Researcher: The site mixes lysines and acidic side chains with oily and aromatic ones, so a binder has to cover greasy surface without stranding a charge. The target is large ribosomal subunit protein bL9 from an Elusimicrobiota bacterium.

Target sequence: MKVIFIQNVPKLGNFGDIKEVADGYAKNFLIPKKYVLPYNEKNVKYVEQIKKNLEAKYQREQDYINEVKHNLEKSSITISVNVGKDNKIFGSVTKEDIVEAIEQQVGYKIDKHSIKLDQPIKEIGVFSVDIILSSKMFPEITTVAHTKIWVVGREKNK

Starting binder, a 67-residue minibinder: MSEAIRELKEEFERAISSGDAEEVRRAFNRLMEEIKDPSDRGYIIYTNMLFRQGEYEAAREFLREFQ

Predicted starting complex, target first:
Amino acid sequence: MKVIFIQNVPKLGNFGDIKEVADGYAKNFLIPKKYVLPYNEKNVKYVEQIKKNLEAKYQREQDYINEVKHNLEKSSITISVNVGKDNKIFGSVTKEDIVEAIEQQVGYKIDKHSIKLDQPIKEIGVFSVDIILSSKMFPEITTVAHTKIWVVGREKNK
Amino acid sequence: MSEAIRELKEEFERAISSGDAEEVRRAFNRLMEEIKDPSDRGYIIYTNMLFRQGEYEAAREFLREFQ
Repeated sequence: MKVIFIQNVPKLGNFGDIKEVADGYAKNFLIPKKYVLPYNEKNVKYVEQIKKNLEAKYQREQDYINEVKHNLEKSSITISVNVGKDNKIFGSVTKEDIVEAIEQQVGYKIDKHSIKLDQPIKEIGVFSVDIILSSKMFPEITTVAHTKIWVVGREKNK
Repeated sequence: MSEAIRELKEEFERAISSGDAEEVRRAFNRLMEEIKDPSDRGYIIYTNMLFRQGEYEAAREFLREFQ
């Protein structure tokens, strides 16, 4: 009988393969073990749908990662810092401060370890900070957002 | 199958055999860029998932059956 494989079976066949096998072998071993389904139009459509669903999940993850990248790169992410009497910055801007600013201003939760920052920012200015974005489900989906961080002085005596 | 796709498939198979995750990622991405059919793309995505699970022989065997 003809069967369609629904998983990889070493030396026998791979997912999606259509093969002719002995009826007893199919009915008493391959089918009960869930290695194959009987070859028919319904089961062929089922296997094709699994492939299409996997591709759709992959595409959705890629679209999401690209959306996050575009939104980060188009945003003017602003971090207000206290400036002393000599215009010196009290403290510094850390990866954690950037994570909080992104979540508050753009709405994305970023892992601080994805932020490429060698040292905390210790001065007012505009900084290009690279953020590595990747899908947990499909790690091959990865990109870099070149994010502009505006470190500005907070008005004293507000 | 086009000659370009056949060459990229062979590159992907060699990358899987090397066990180098970065080489596999690059080869996977190049092949996916050429394949347009959603079902064929799903086949290649599944092959790559086998590699990531450490099933290298299964991944190579699966890829060889891709037409």

Modeller: Every structure and outcome here is a model's prediction, not a laboratory measurement. Each mutant is compared with the template, the best design so far. The starting binder is the first template, and it has no reliably predicted placement on the target.

Researcher: What does Arg41→Tyr do, in the binder's third helix?

Modeller: It scores below the template. A positive charge gives way to an aromatic ring, but neither version docks convincingly, so there are no contacts to explain the drop.

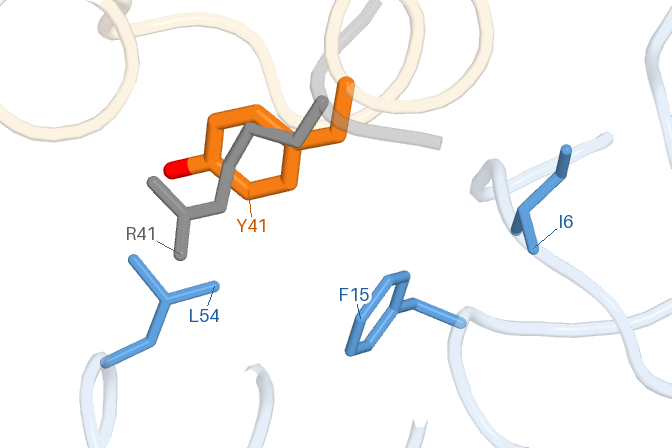
Arg41→Tyr near target Ile6, Phe15 and Leu54, with the old binder overlaid on the new pose; close-ups show old side chains gray, new ones orange and target residues blue. These views use one predicted model apiece and draw its polar contacts as dashes; the text counts only contacts that most of the models share.

Researcher: And Arg41→Phe with Ile45→His in that helix, plus Glu61→Tyr in the fourth?

Modeller: The predicted effect is negative. The added rings leave the placement uncertain, and no single edit can be blamed.

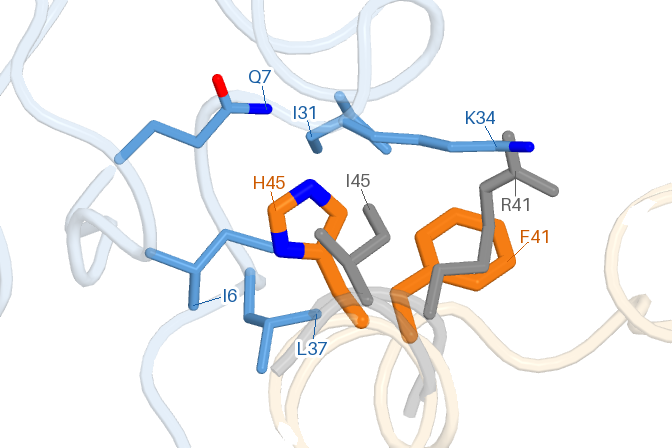
Arg41→Phe and Ile45→His near target Ile6, Ile31 and Leu37, with the old binder overlaid.

Researcher: How about Ser39→Lys, Tyr46→Gln and Glu61→Leu?

Modeller: Predicted affinity falls. The third helix gains a charge and loses a ring, and the fourth loses an acid, but the binder still has no dependable pose to interpret.

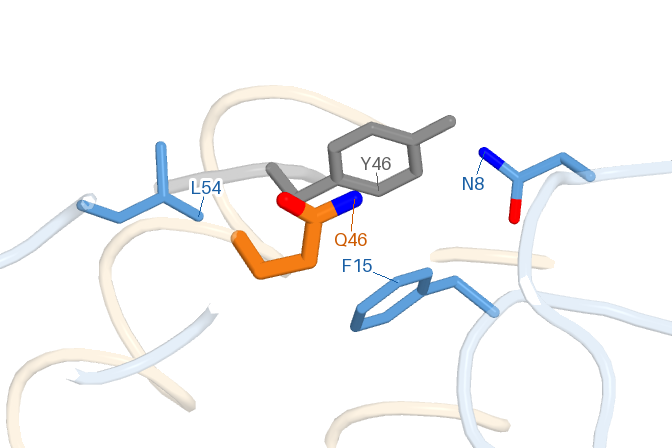
Tyr46→Gln with target Asn8, Phe15 and Leu54.

Researcher: What about Ser39→Phe, Leu50→Phe and Phe62→Met?

Modeller: This mutant scores below the template. The extra hydrophobic bulk on the third helix comes with no settled interface, so the cause is unclear.

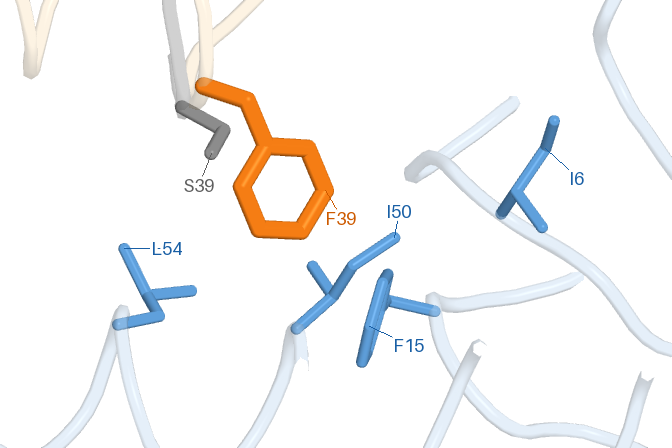
Ser39→Phe near target Ile6, Phe15, Ile50 and Leu54, with the old binder overlaid.

Researcher: And Tyr43→His, in the third helix?

Modeller: Predicted affinity rises sharply. A well-defined pose appears, with binder His43 lying against target Lys51 and hydrogen bonding to it. A neutral imidazole can accept a hydrogen bond closer to the backbone than tyrosine's hydroxyl can, which may suit this lysine. This mutant becomes the template.

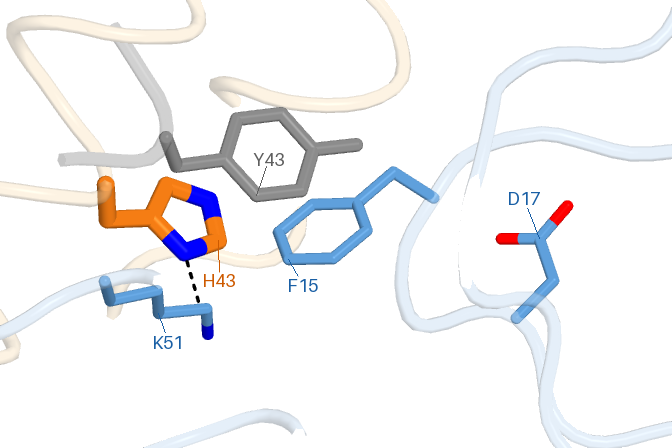
Tyr43→His with target Phe15, Asp17 and Lys51.

Researcher: What happens with Pro38→Gln, Gly42→Trp and Asn48→Glu, all in the third helix?

Modeller: The predicted effect is strongly negative, and the pose is lost. In the template, Pro38 rests on target Glu55, Gly42 grazes target Lys51, Leu54 and Glu55, and Asn48 hydrogen bonds to target Glu140. Tryptophan may not fit where glycine sits, and the new glutamate could repel Glu140, but the edits are not separated.

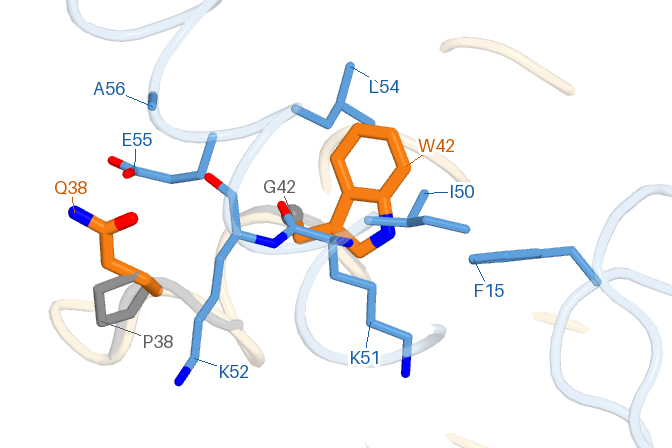
Gly42→Trp and Pro38→Gln near target Lys51, Leu54 and Glu55, with the mutant overlaid on the earlier pose.

Researcher: And Ser39→Ala by itself?

Modeller: It is predicted to be harmless, with no gain, so the template stays. Binder Ser39 hydrogen bonds to target Glu48 and packs against target Lys52; alanine keeps only the packing. That hydrogen bond seems worth little, perhaps because water replaces it easily.

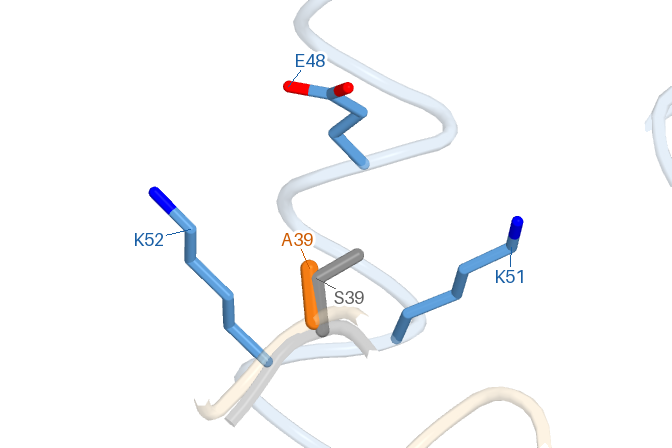
Ser39→Ala with target Glu48, Lys51 and Lys52.

Researcher: What does Tyr46→Ser do?

Modeller: It scores far below the template. Binder Tyr46 covers target Phe15 and Leu54 and hydrogen bonds to target Asn8, whereas serine just brushes Leu54. Binder Leu50 now meets Asn8, but binder Glu61 loses its hydrogen bond to target Asn14. Serine is probably too short to cover this oily patch.

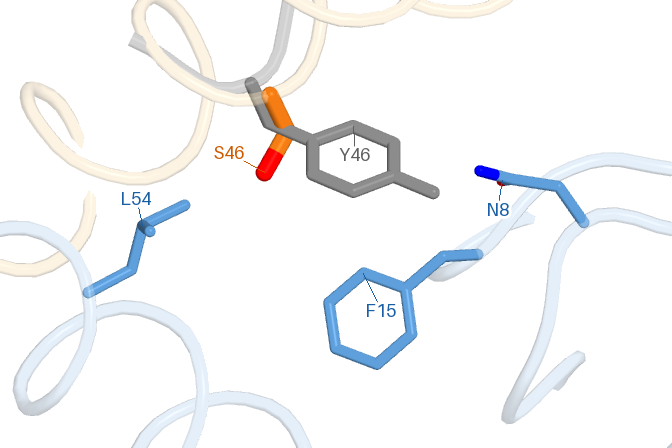
Tyr46→Ser with target Asn8, Phe15 and Leu54.

Researcher: Suppose Tyr46→Ser comes with Pro38→Asp and Arg52→Tyr.

Modeller: Predicted affinity falls steeply, and no reliable pose remains. Besides the costly serine edit, aspartate brings a negative charge to where Pro38 meets target Glu55. Tyrosine replaces an arginine that leans on target Pro139 and forms a salt bridge with target Glu140. Either could add to the damage.

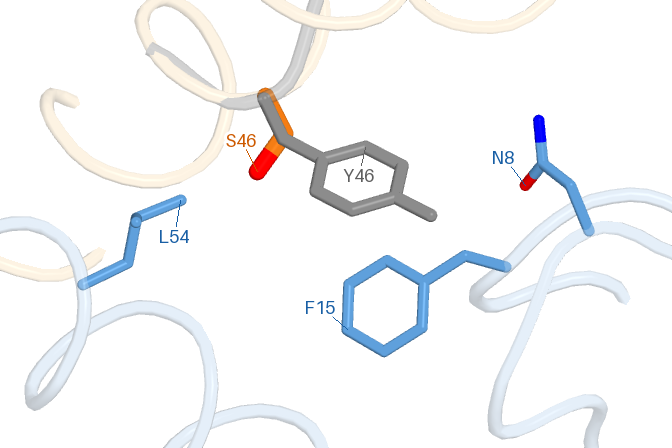
Tyr46→Ser near target Asn8, Phe15 and Leu54, with the mutant overlaid on the earlier pose.

Researcher: How do Glu22→Arg, Ser39→Ala and Glu61→Arg fare?

Modeller: The predicted effect is neutral, and the template stays. Position 22, in the second helix, has no lasting target contact either way. Ala39 again gives up the bond to target Glu48 while staying against Lys52. Binder Glu61 hydrogen bonds to target Asn14, which arginine hardly reaches.

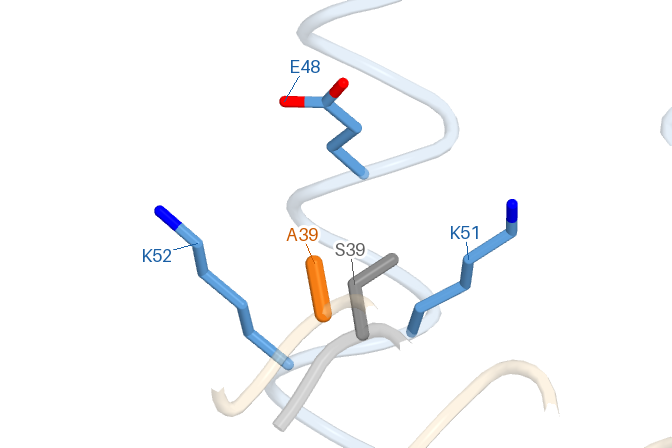
Ser39→Ala with target Glu48, Lys51 and Lys52.

Researcher: What about Arg25→Leu, Ser39→Asp and Gly42→Pro?

Modeller: The set is predicted to be very harmful, and the placement becomes uncertain. Binder Arg25, in the second helix, lies against target Glu140, so leucine removes a positive charge near an acid. Aspartate at 39 could repel target Glu48, and proline at 42 could distort the third helix. Any of these might be responsible.

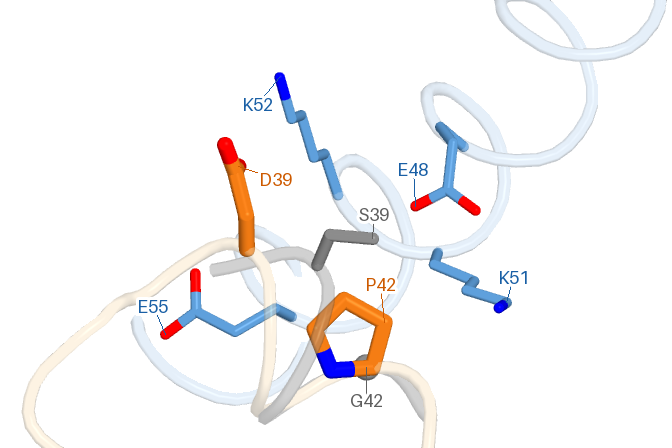
Gly42→Pro and Ser39→Asp near target Glu48, Lys51, Lys52 and Glu55, with the mutant overlaid on the earlier pose.

Researcher: And Arg41→Tyr with Asn48→Ala and Glu65→Leu?

Modeller: This mutant scores far below the template and has no trustworthy pose. It gives up binder Arg41's packing and salt bridge with target Glu55, and Asn48's hydrogen bond to target Glu140. Leucine does remove a negative charge close to target Asp17, but any relief appears to be outweighed.

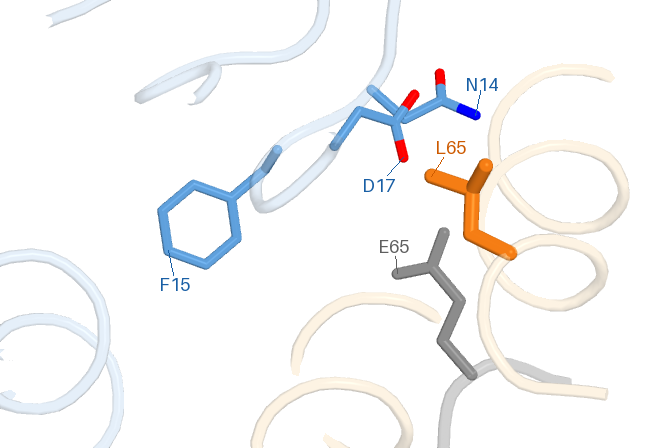
Glu65→Leu near target Asn14, Phe15 and Asp17, with the mutant overlaid on the earlier pose.

Researcher: What comes of Ile35→Leu, Glu61→Arg and Glu65→Gln?

Modeller: Predicted affinity rises, and all three edits enter the template. In the fourth helix, position 61 trades its hydrogen bond to target Asn14 for a salt bridge with target Asp17. Gln65 removes the like charge near Asp17 and hydrogen bonds to the backbone of target Gly16. Loop residue 35 makes no stable target contact, and binder Asn48 loses its bond to target Glu140. Arg61 brought no gain in the mutant that kept Glu65, so the two edits may cooperate, though neither is isolated.

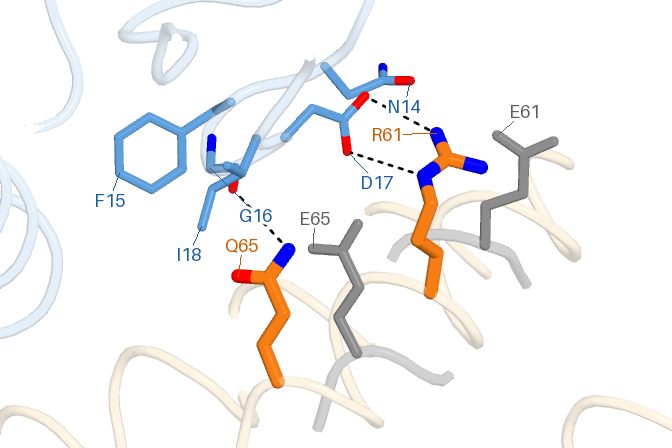
Glu61→Arg and Glu65→Gln with target Asn14, Phe15, Gly16 and Asp17.

Researcher: How about Arg41→His, Leu50→Phe and Arg61→Glu?

Modeller: The predicted effect is strongly negative, with no clear pose left. The binder loses the arginines that pair with target Glu55 and Asp17, and an acid returns near Asp17. Those charge changes are plausible causes, although enlarging Leu50, which has no regular target contact, might also matter.

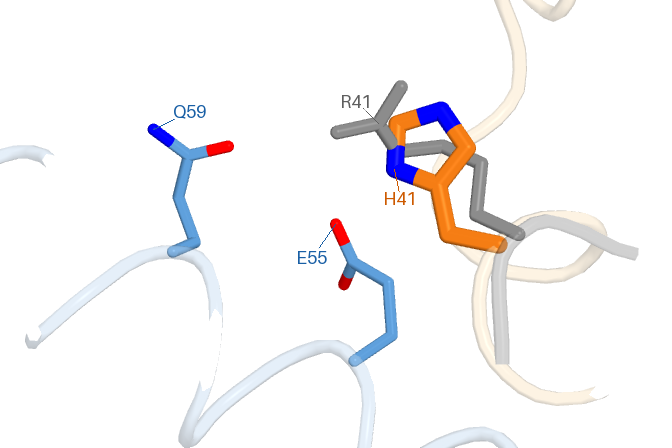
Arg41→His near target Glu55 and Gln59, with the mutant overlaid on the earlier pose.

Researcher: And Ser18→Ala, Asn29→His and Asn48→His?

Modeller: Together they are predicted to be helpful, and this mutant becomes the template. Binder Asn29, in the second helix, has no lasting target contact, and Asn48 only skims target Glu140. Both histidines pack against that glutamate and hydrogen bond to it, His29 through the target's backbone. Position 18, in the first helix, stays off the interface. The histidines are the likely source of the gain, but their shares are unknown.

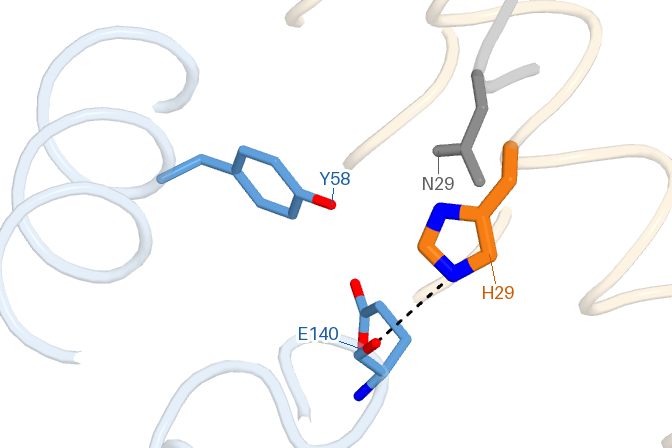
Asn29→His with target Tyr58 and Glu140.

Researcher: What does Ser39→Ala do in this template?

Modeller: Predicted affinity is essentially unchanged, and serine stays. Once more, packing against target Lys52 survives and the hydrogen bond to target Glu48 proves dispensable.

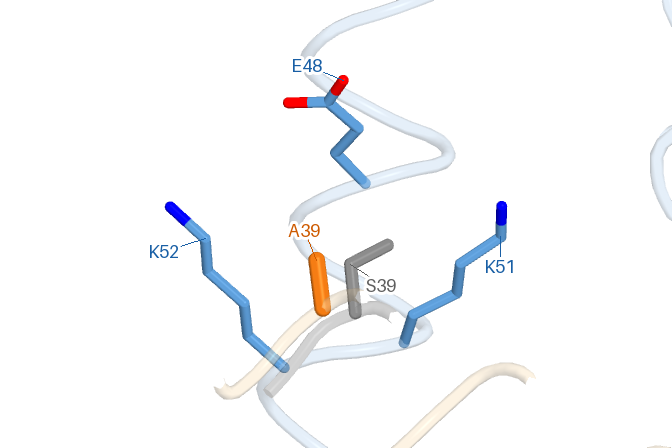
Ser39→Ala with target Glu48, Lys51 and Lys52.

Researcher: And Tyr46→Asn?

Modeller: It scores level with the template, which keeps tyrosine. Here Tyr46 packs on target Phe15 and Leu54. Asparagine holds on to Phe15 alone, and binder Arg61 loses the hydrogen bond it makes to target Asn14 in this template. Serine lost the Phe15 contact, so reaching that ring may matter more than being aromatic. The templates differ, though, and this one may simply be more tolerant.

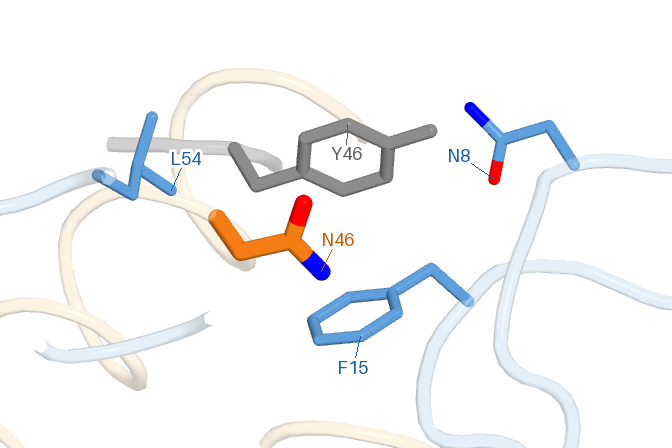
Tyr46→Asn with target Asn8, Phe15 and Leu54.

Researcher: What about Arg61→Gln, Phe62→Glu and Gln65→Met in the fourth helix?

Modeller: Predicted affinity falls a long way, and the pose is no longer dependable. In the template, Arg61 lies against target Asn14 and hydrogen bonds to it, Phe62 packs against target Phe15, and Gln65 hydrogen bonds to target Asp17. Glutamate is a poor partner for an oily ring, and methionine cannot replace the amide's bond, so several losses may combine.

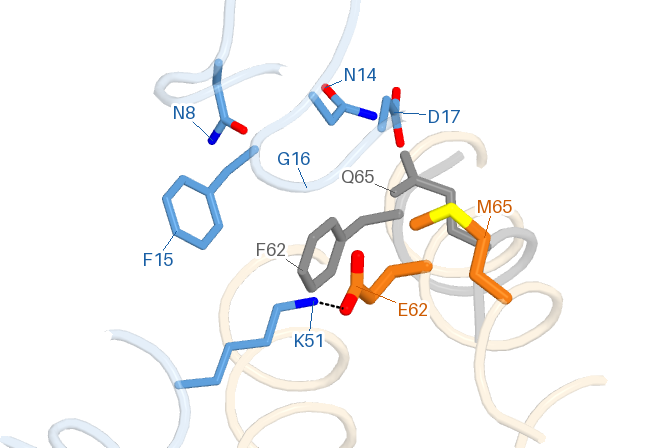
Phe62→Glu and Gln65→Met with target Asn14, Phe15, Gly16 and Asp17.

Researcher: And Pro38→Phe, Arg41→Gln and Leu50→Phe?

Modeller: They are predicted to be very harmful, leaving the binder without a clear placement. Binder Pro38 and Arg41 both rest on target Glu55, and glutamine cannot keep the salt bridge. Phenylalanine may also crowd position 38, or position 50, where leucine just grazes target Asn8.

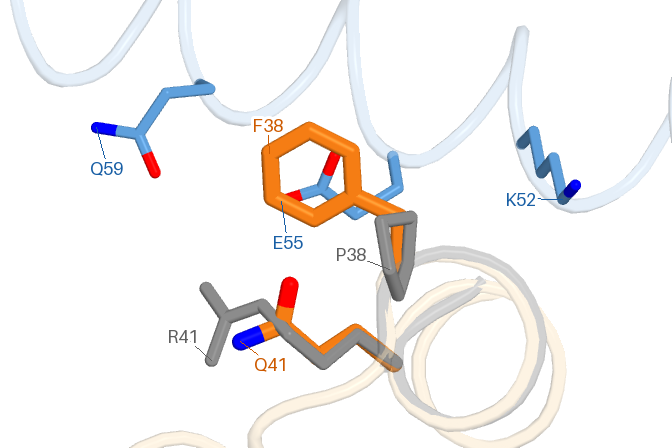
Pro38→Phe and Arg41→Gln near target Lys52, Glu55 and Gln59, with the mutant overlaid on the earlier pose.

Researcher: Which design comes out best overall?

Modeller: The one carrying Ser18→Ala, Asn29→His, Ile35→Leu, Tyr43→His, Asn48→His, Glu61→Arg and Glu65→Gln. It scores far above the start, and its predicted interface is confident.

Final binder: MSEAIRELKEEFERAISAGDAEEVRRAFHRLMEELKDPSDRGHIIYTHMLFRQGEYEAARRFLRQFQ

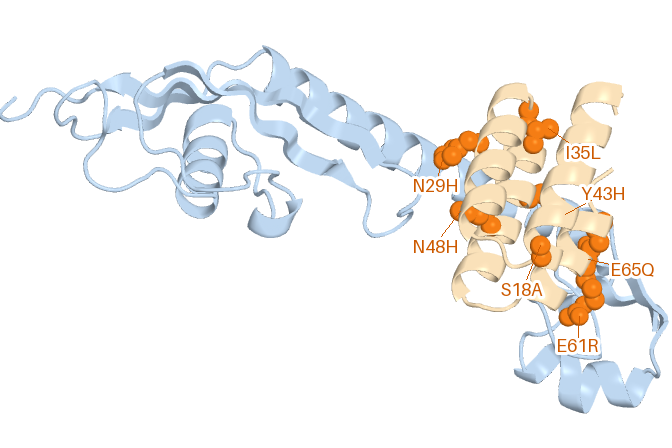
The whole final complex, with the target pale blue, the binder pale orange and side chains that differ from the start as orange spheres.

Researcher: So what does this target want from a binder?

Modeller: The predictions favor a hydrophobic core flanked by polar partners for the target's charges. Binder Ile45 packs against target Leu54, Glu55, Tyr58 and Phe138. Binder Phe28 and Met32 meet Tyr58, Met49 meets Leu54, Arg52 meets Pro139, and Phe62 and Tyr46 cover Phe15. Most of these are not probed singly.

Histidine at 43, facing target Lys51, is the clearest single gain. With evidence from combined edits, the predictions also favor Arg41 against target Glu55, histidines at 29 and 48 around target Glu140, and Arg61 with a neutral Gln65 near target Asn14 and Asp17. Position 39 accepts serine or alanine, and position 46 seems to need enough length to reach Phe15.

They disfavor serine at 46 and, less certainly, replacing Pro38, Arg41 or Gly42, enlarging Leu50 to phenylalanine, or placing acids beside the target's Asp17, Glu48, Glu55 and Glu140.